The target is a DUF7480 domain-containing protein from Enterobacterales: MKNVILCLPILLITACHAGDPRPANQRSTVSTVANKICILAPVSESEAIRSISISEVGNYQNRMEKAFTTDKAPELRSDKCAPNFDFNFIPGKSYISSIQSTYINGKDRVPTGSNYSVTFSVWMEKGALKAADIN

The starting design is a 63-residue minibinder: SEMYRQLLQQYRQLRRRLRELRQAEPRSPETRRQIRETIRVIIMVRGRLRRELRQLEREMAAQ

This is the structural model for those sequences.
Amino acid sequence: MKNVILCLPILLITACHAGDPRPANQRSTVSTVANKICILAPVSESEAIRSISISEVGNYQNRMEKAFTTDKAPELRSDKCAPNFDFNFIPGKSYISSIQSTYINGKDRVPTGSNYSVTFSVWMEKGALKAADIN
Amino acid sequence: SEMYRQLLQQYRQLRRRLRELRQAEPRSPETRRQIRETIRVIIMVRGRLRRELRQLEREMAAQ
Repeated sequence: MKNVILCLPILLITACHAGDPRPANQRSTVSTVANKICILAPVSESEAIRSISISEVGNYQNRMEKAFTTDKAPELRSDKCAPNFDFNFIPGKSYISSIQSTYINGKDRVPTGSNYSVTFSVWMEKGALKAADIN
Repeated sequence: SEMYRQLLQQYRQLRRRLRELRQAEPRSPETRRQIRETIRVIIMVRGRLRRELRQLEREMAAQ
């Protein structure tokens, strides 16, 4: 009984964020470049990476998460693969990638950034690494 | 196609993984979150498999 009660307040707290605009949810894309997974965010503004995560579906122990302070945040570019910090993509698995950005010149903007995500599968085909968006 | 085969294999693997997650004890909040995520992805893969099959059928009908 106590665990159910504790869960209810948490859910209500998340609903209380209705007056605070959420970051826009956008889809990133996945491809391969030089036989490596490349995730591209379609940024249209000057944006920096606040956090990046990559996780294996169904196996959350296999994940990478990085967060950055404003002064150390890498630039997020639409023409450059997002950094993945040498995450090992195992063929035959599916992954979820999420990038949360902030607007570089947008201190007073609401929302203060965007979220870019893609769910994709990875496999090996004739020695070449392949990926497909499964959204 | 090779993509269709790989997605079908992945679908089967995710269904097996979901069964394993549902049998885990005790049920932690992380396990419950992982179950929800895995179900959501299974639905996505199934939808993608249906779309790929319909596309293949259209291509074969056009030949």

Two binder helices lie across target strands carrying Ser94, Thr119, Ser121 and Trp123, and reach the loops at Val57 to Tyr60 and Ile134 to Asn135. All structures and binding changes here are computed, not measured. Each mutant is compared with the parent sequence, the best design so far.

## Glu52Lys

The binder's Glu52, on helix 2, has no steady contact with the target. With lysine, the binder is predicted to be looser, so the swap is dropped. Lys52 finds no partner either, and two contacts disappear elsewhere: Val41 with target Thr119, and Arg51 with target Asn135. Any effect seems indirect.

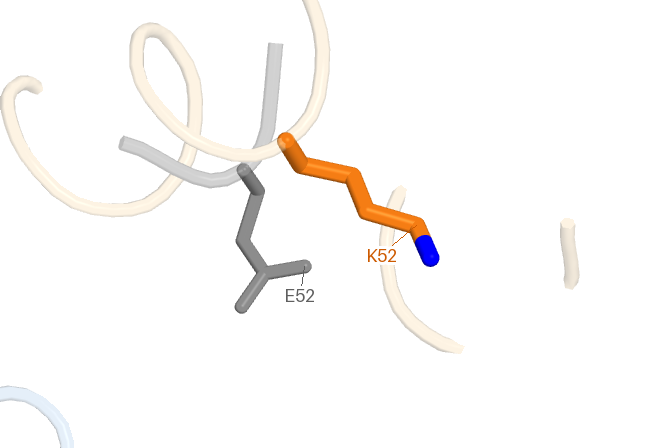
Glu52Lys, with the old side chain gray and the new one orange; target residues, blue in close-ups, are too distant to appear. Dashes in these pictures mark polar contacts in a single prediction; the text follows the consensus of the predictions, so the two can differ.

## Glu30Val + Met44Tyr

On helix 2, Glu30 rests against target Tyr60, and Met44 against Thr119. The model estimates that the pair greatly diminishes binding. Val30 loses Tyr60, Tyr44 meets target Ile134, and the binder shifts. The bulky ring may force that move, though either swap could be responsible.

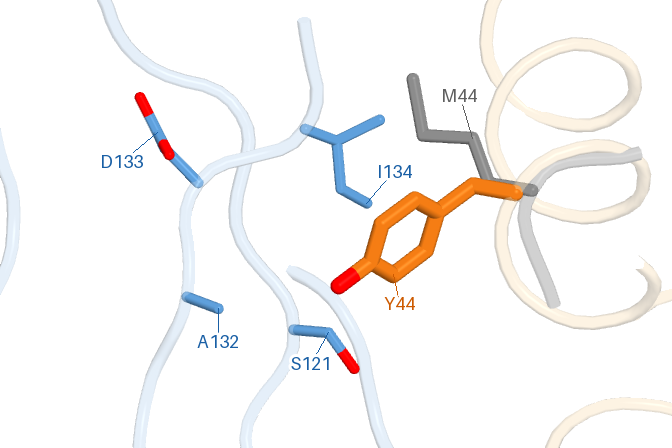
Met44Tyr near target Ser121, Asp133 and Ile134, with the old binder overlaid on the new pose.

## Glu37Ser + Val41Thr

Binder Glu37 touches target Ile96, while Val41 sits against Val57 and Thr119. Together, these swaps are predicted to strongly disfavor binding. The mutant cannot be placed reliably on the target, so its contacts are unknown. Shortening one side chain and making the other polar may weaken nonpolar packing.

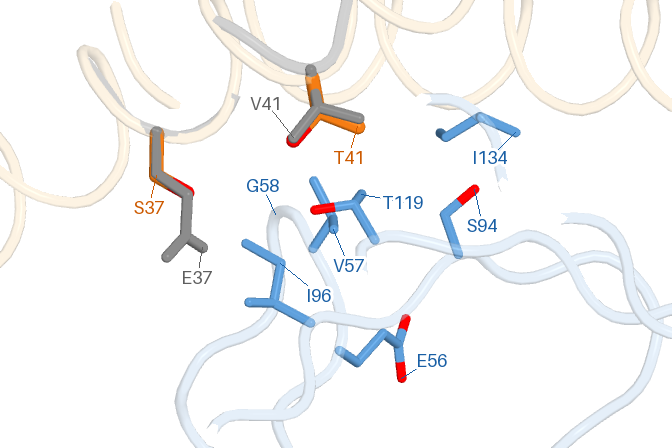
Glu37Ser + Val41Thr laid onto the earlier pose, near target Val57, Ile96 and Thr119.

## Glu30Phe + Arg51Met

Binder Glu30 contacts Tyr60, and Arg51 hydrogen-bonds to the target backbone at Asn135. This mutant is modelled as far looser than the parent sequence. Neither new residue holds a steady contact: the phenylalanine does not stack with Tyr60, and methionine cannot replace arginine's hydrogen bond.

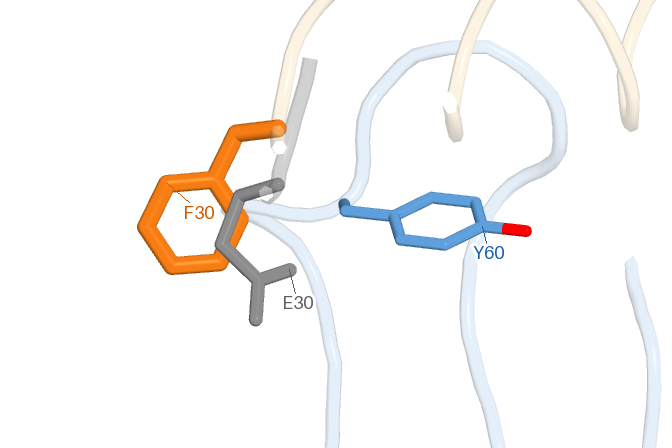
Glu30Phe with target Tyr60.

## Gln6His

Gln6, on helix 1, leans on target Trp123. The model estimates that histidine boosts binding, and it joins the parent sequence. His6 keeps Trp123, reaches Gly92 and hydrogen-bonds to Ser121, while binder Gln10 gains bonds to the target backbone at Gly92 and Ser94. A compact polar ring seems to suit these strands.

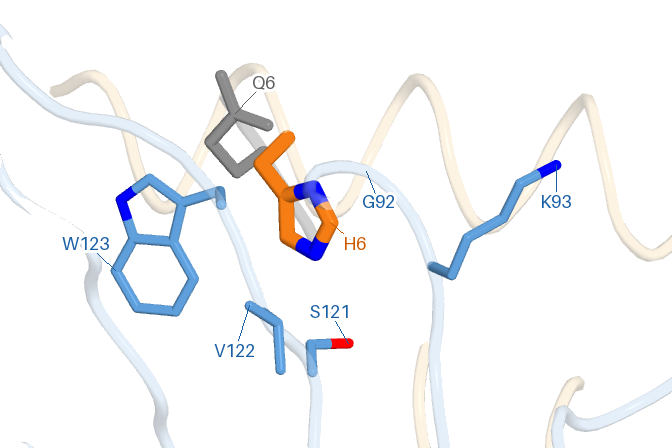
Gln6His among target Gly92, Ser121 and Trp123.

## Arg17Lys + Met44Phe

Binder Arg17 hydrogen-bonds to the backbone of target Gly58, and Met44 now touches Thr119, Ile134 and Asn135. The pair is predicted to disfavor binding. Phe44 keeps the same partners. Lys17 trades the backbone bond for a salt bridge with target Glu56, but sits near target Lys93. The lost bond and neighboring positive charges may outweigh that gain.

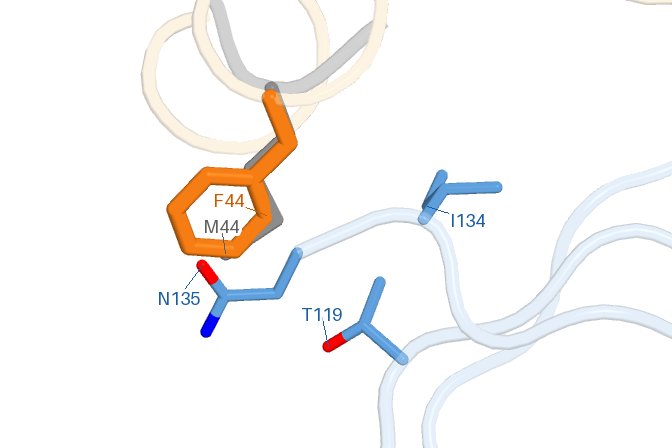
Met44Phe beside target Thr119, Ile134 and Asn135.

## His6Trp

The binder's His6 contacts Gly92, Ser121 and Trp123. Tryptophan gives looser predicted binding, so histidine stays. Trp6 touches only Trp123, and binder Gln10 loses its bond to the Ser94 backbone, although Gln34 gains backbone bonds elsewhere. The larger ring probably fits less well beside Ser121.

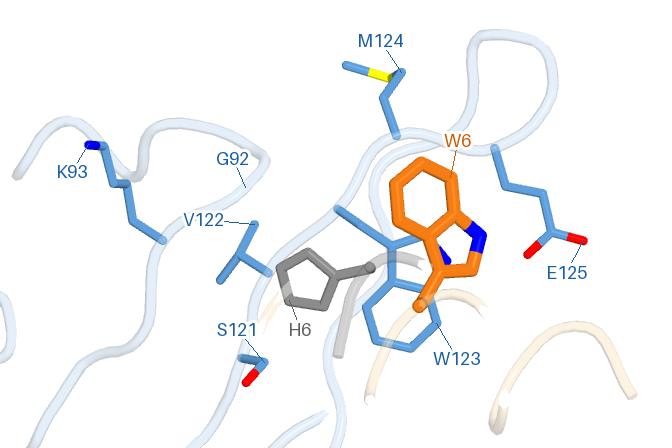
His6Trp with target Gly92, Ser121 and Trp123.

## Thr38Gln

Thr38, on helix 2, only grazes target Gly58. The model estimates stronger binding with glutamine, and the swap is carried forward. Gln38 lies against target Tyr60 and hydrogen-bonds to its backbone. The binder shifts, bringing Ile42 onto target Gly58 and Val45 onto Val57 and Thr119, while His6 gives up Gly92 and Ser121. The longer side chain appears to seat helix 2 better.

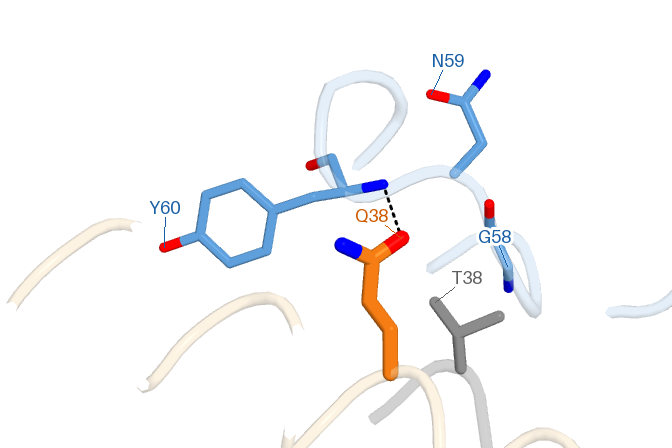
Thr38Gln by target Gly58, Asn59 and Tyr60, with the old binder overlaid on the new pose.

## Leu7Ile + Gln13Asp

On helix 1, Leu7 brushes target Ser121 and Ile134, and Gln13 brushes Gly92 and Lys93. These swaps are expected to strongly disfavor binding. Ile7 keeps only a faint touch on Ser121, and Asp13 has no steady partner. Such small contact changes hardly explain the loss, though both replacements are generally poorer helix formers.

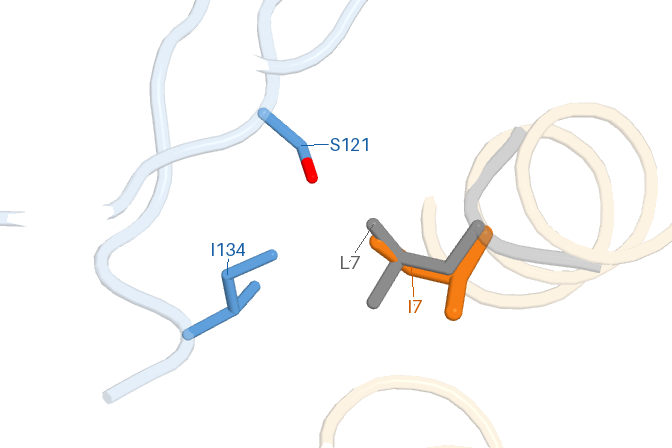
Leu7Ile near target Ser121 and Ile134.

## Gln38Asn

Binder Gln38 holds Tyr60 through packing and a backbone hydrogen bond. With asparagine, the binder is predicted to be much looser. Yet Asn38 touches target Gly58 and Tyr60 and bonds to the backbones of Asn59 and Tyr60. The contacts do not explain this result; perhaps the shorter amide reaches the loop only with strain.

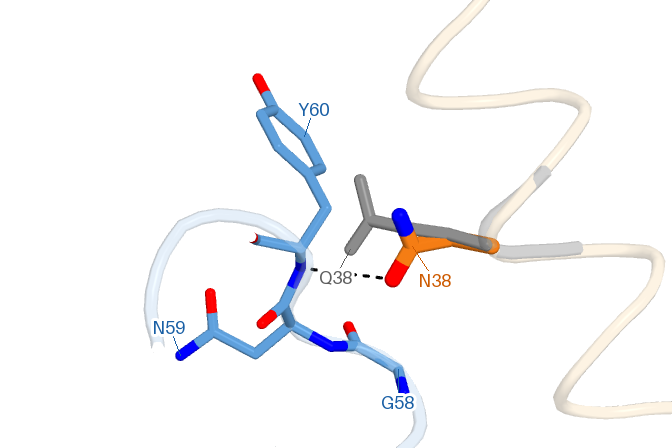
Gln38Asn beside target Gly58, Asn59 and Tyr60.

## Gln10Ile + Arg17Met

Binder Gln10 hydrogen-bonds to target Ser94, Ser121 and the Val122 backbone, while Arg17 bonds to the Gly58 backbone. The model estimates a steep fall in binding. No dependable bound arrangement emerges. Neither nonpolar replacement can supply those hydrogen bonds, which is a likely cause.

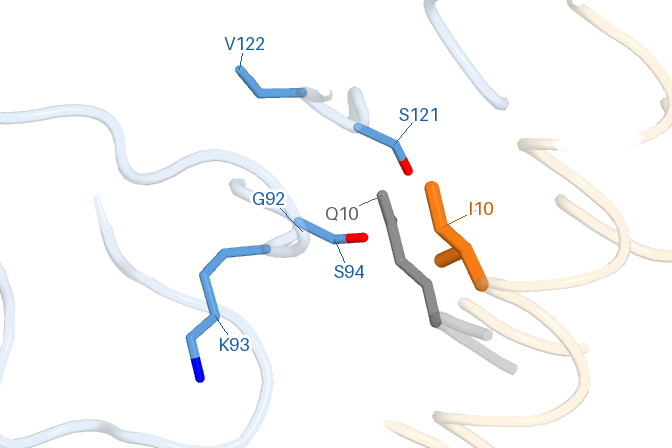
Gln10Ile among target Ser94, Ser121 and Val122.

## Leu14Val + Gln34Val

Binder Leu14 rests on target Val57, and Gln34 on Tyr60. The two valines weigh heavily against predicted binding. Val34 still meets Tyr60, but Val14 scarcely reaches Val57, and binder Gln38 loses its backbone bond. Short, branched side chains may cost both reach and helix stability.

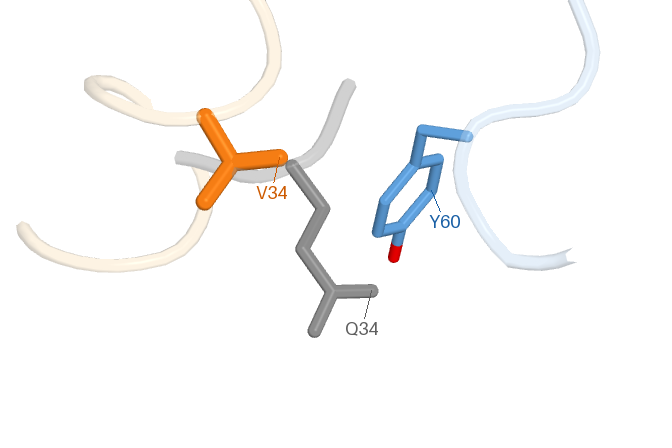
Gln34Val next to target Tyr60.

## Arg36Glu

Arg36, on helix 2, has no lasting target contact. The mutant is predicted to be on par with the parent sequence, which stays unchanged. Glu36 also stays clear of the target, probably explaining why the charge reversal matters so little.

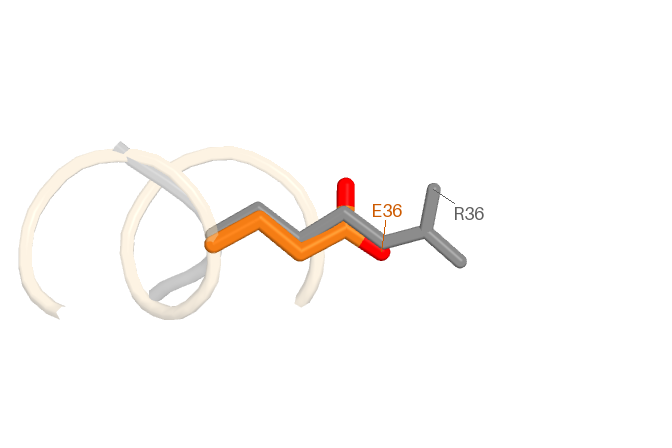
Arg36Glu, with no target residue close enough to draw.

## Arg48Gln

Binder Arg48 now hydrogen-bonds to target Thr119 and lies along Ile134 and Asn135. The model estimates that glutamine sharply diminishes binding. Gln48 retains only Asn135, suggesting that it is too short or too polar to cover this patch.

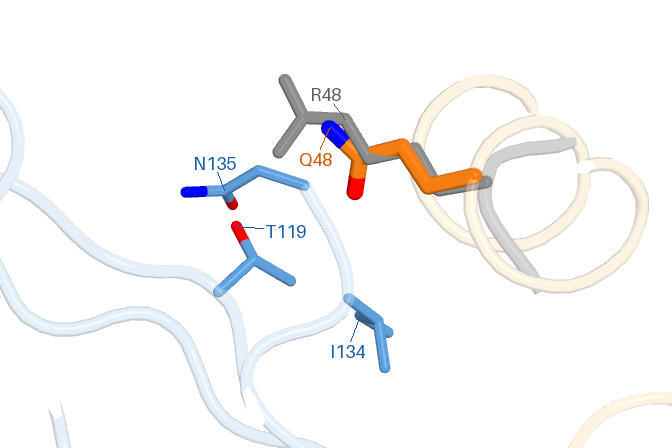
Arg48Gln with target Thr119, Ile134 and Asn135.

## Arg48Met + Glu52Lys

Binder Arg48 spans Thr119, Ile134 and Asn135, while Glu52 has no steady partner. The pair is predicted to favor binding, and both swaps enter the parent sequence. Met48 covers the same patch without a hydrogen bond, and Lys52 skims target Asp133 and Ile134. A long, flexible, nonpolar side chain may be enough at 48. Glu52Lys alone hurt in the starting design, but the pose has since shifted, so neither swap can take sole credit.

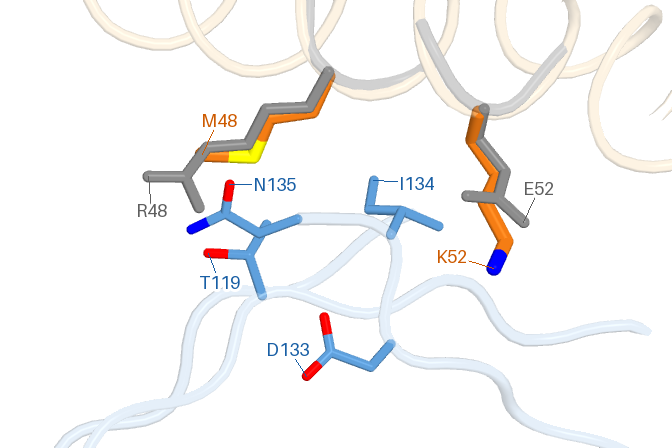
Arg48Met + Glu52Lys near target Thr119, Asp133, Ile134 and Asn135.

## Leu7Gly

Binder Leu7 now nestles against target Ile134. Glycine leaves the modelled binder looser, so leucine stays. Gly7 makes no steady contact; it removes a hydrophobic side chain and may also make helix 1 floppier.

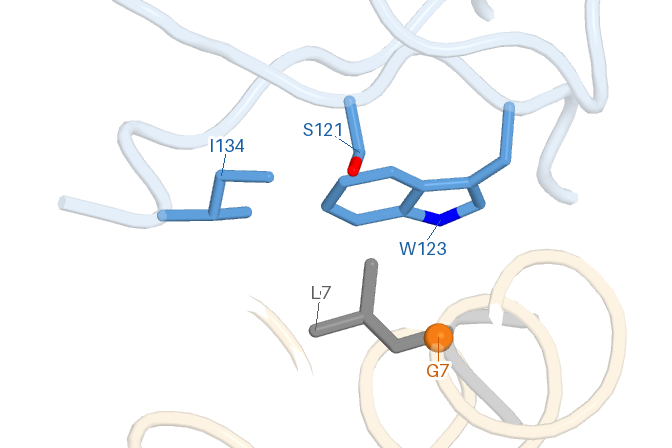
Leu7Gly near target Ser121, Trp123 and Ile134.

## What this target wants

The best design carries Gln6His + Thr38Gln + Arg48Met + Glu52Lys. It has a confidently modelled interface and is predicted to bind far better than the start.

Its sequence is: SEMYRHLLQQYRQLRRRLRELRQAEPRSPETRRQIREQIRVIIMVRGMLRRKLRQLEREMAAQ

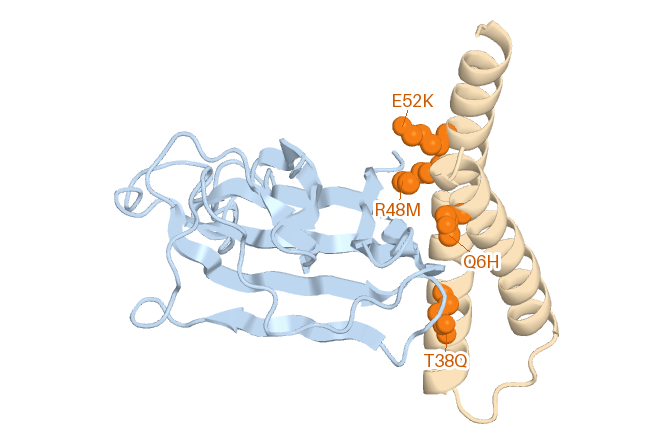
The final complex, with the target pale blue, the binder pale orange and the changed side chains as orange spheres.

On helix 1, the predictions favor histidine at 6 against target Trp123, glutamine at 10 to bond with Ser94, Ser121 and Val122, and arginine at 17 to reach the Gly58 backbone. Leucines at 7 and 14 cover target Ile134 and Val57. The evidence for 10, 14 and 17 comes from paired swaps, so it is less certain.

On helix 2, they favor glutamines at 34 and 38 against target Tyr60, with the clearest case at 38. Nonpolar residues at 41, 42 and 45 cover the area around target Val57, Gly58 and Thr119. Position 48 needs enough reach to span Thr119, Ile134 and Asn135, and does best here as methionine alongside Lys52.

The predictions generally disfavor shortening interface side chains, replacing helix 1's hydrogen bonders with nonpolar residues, and adding large aromatics: every mutant with one at 6, 30 or 44 falls behind its parent sequence.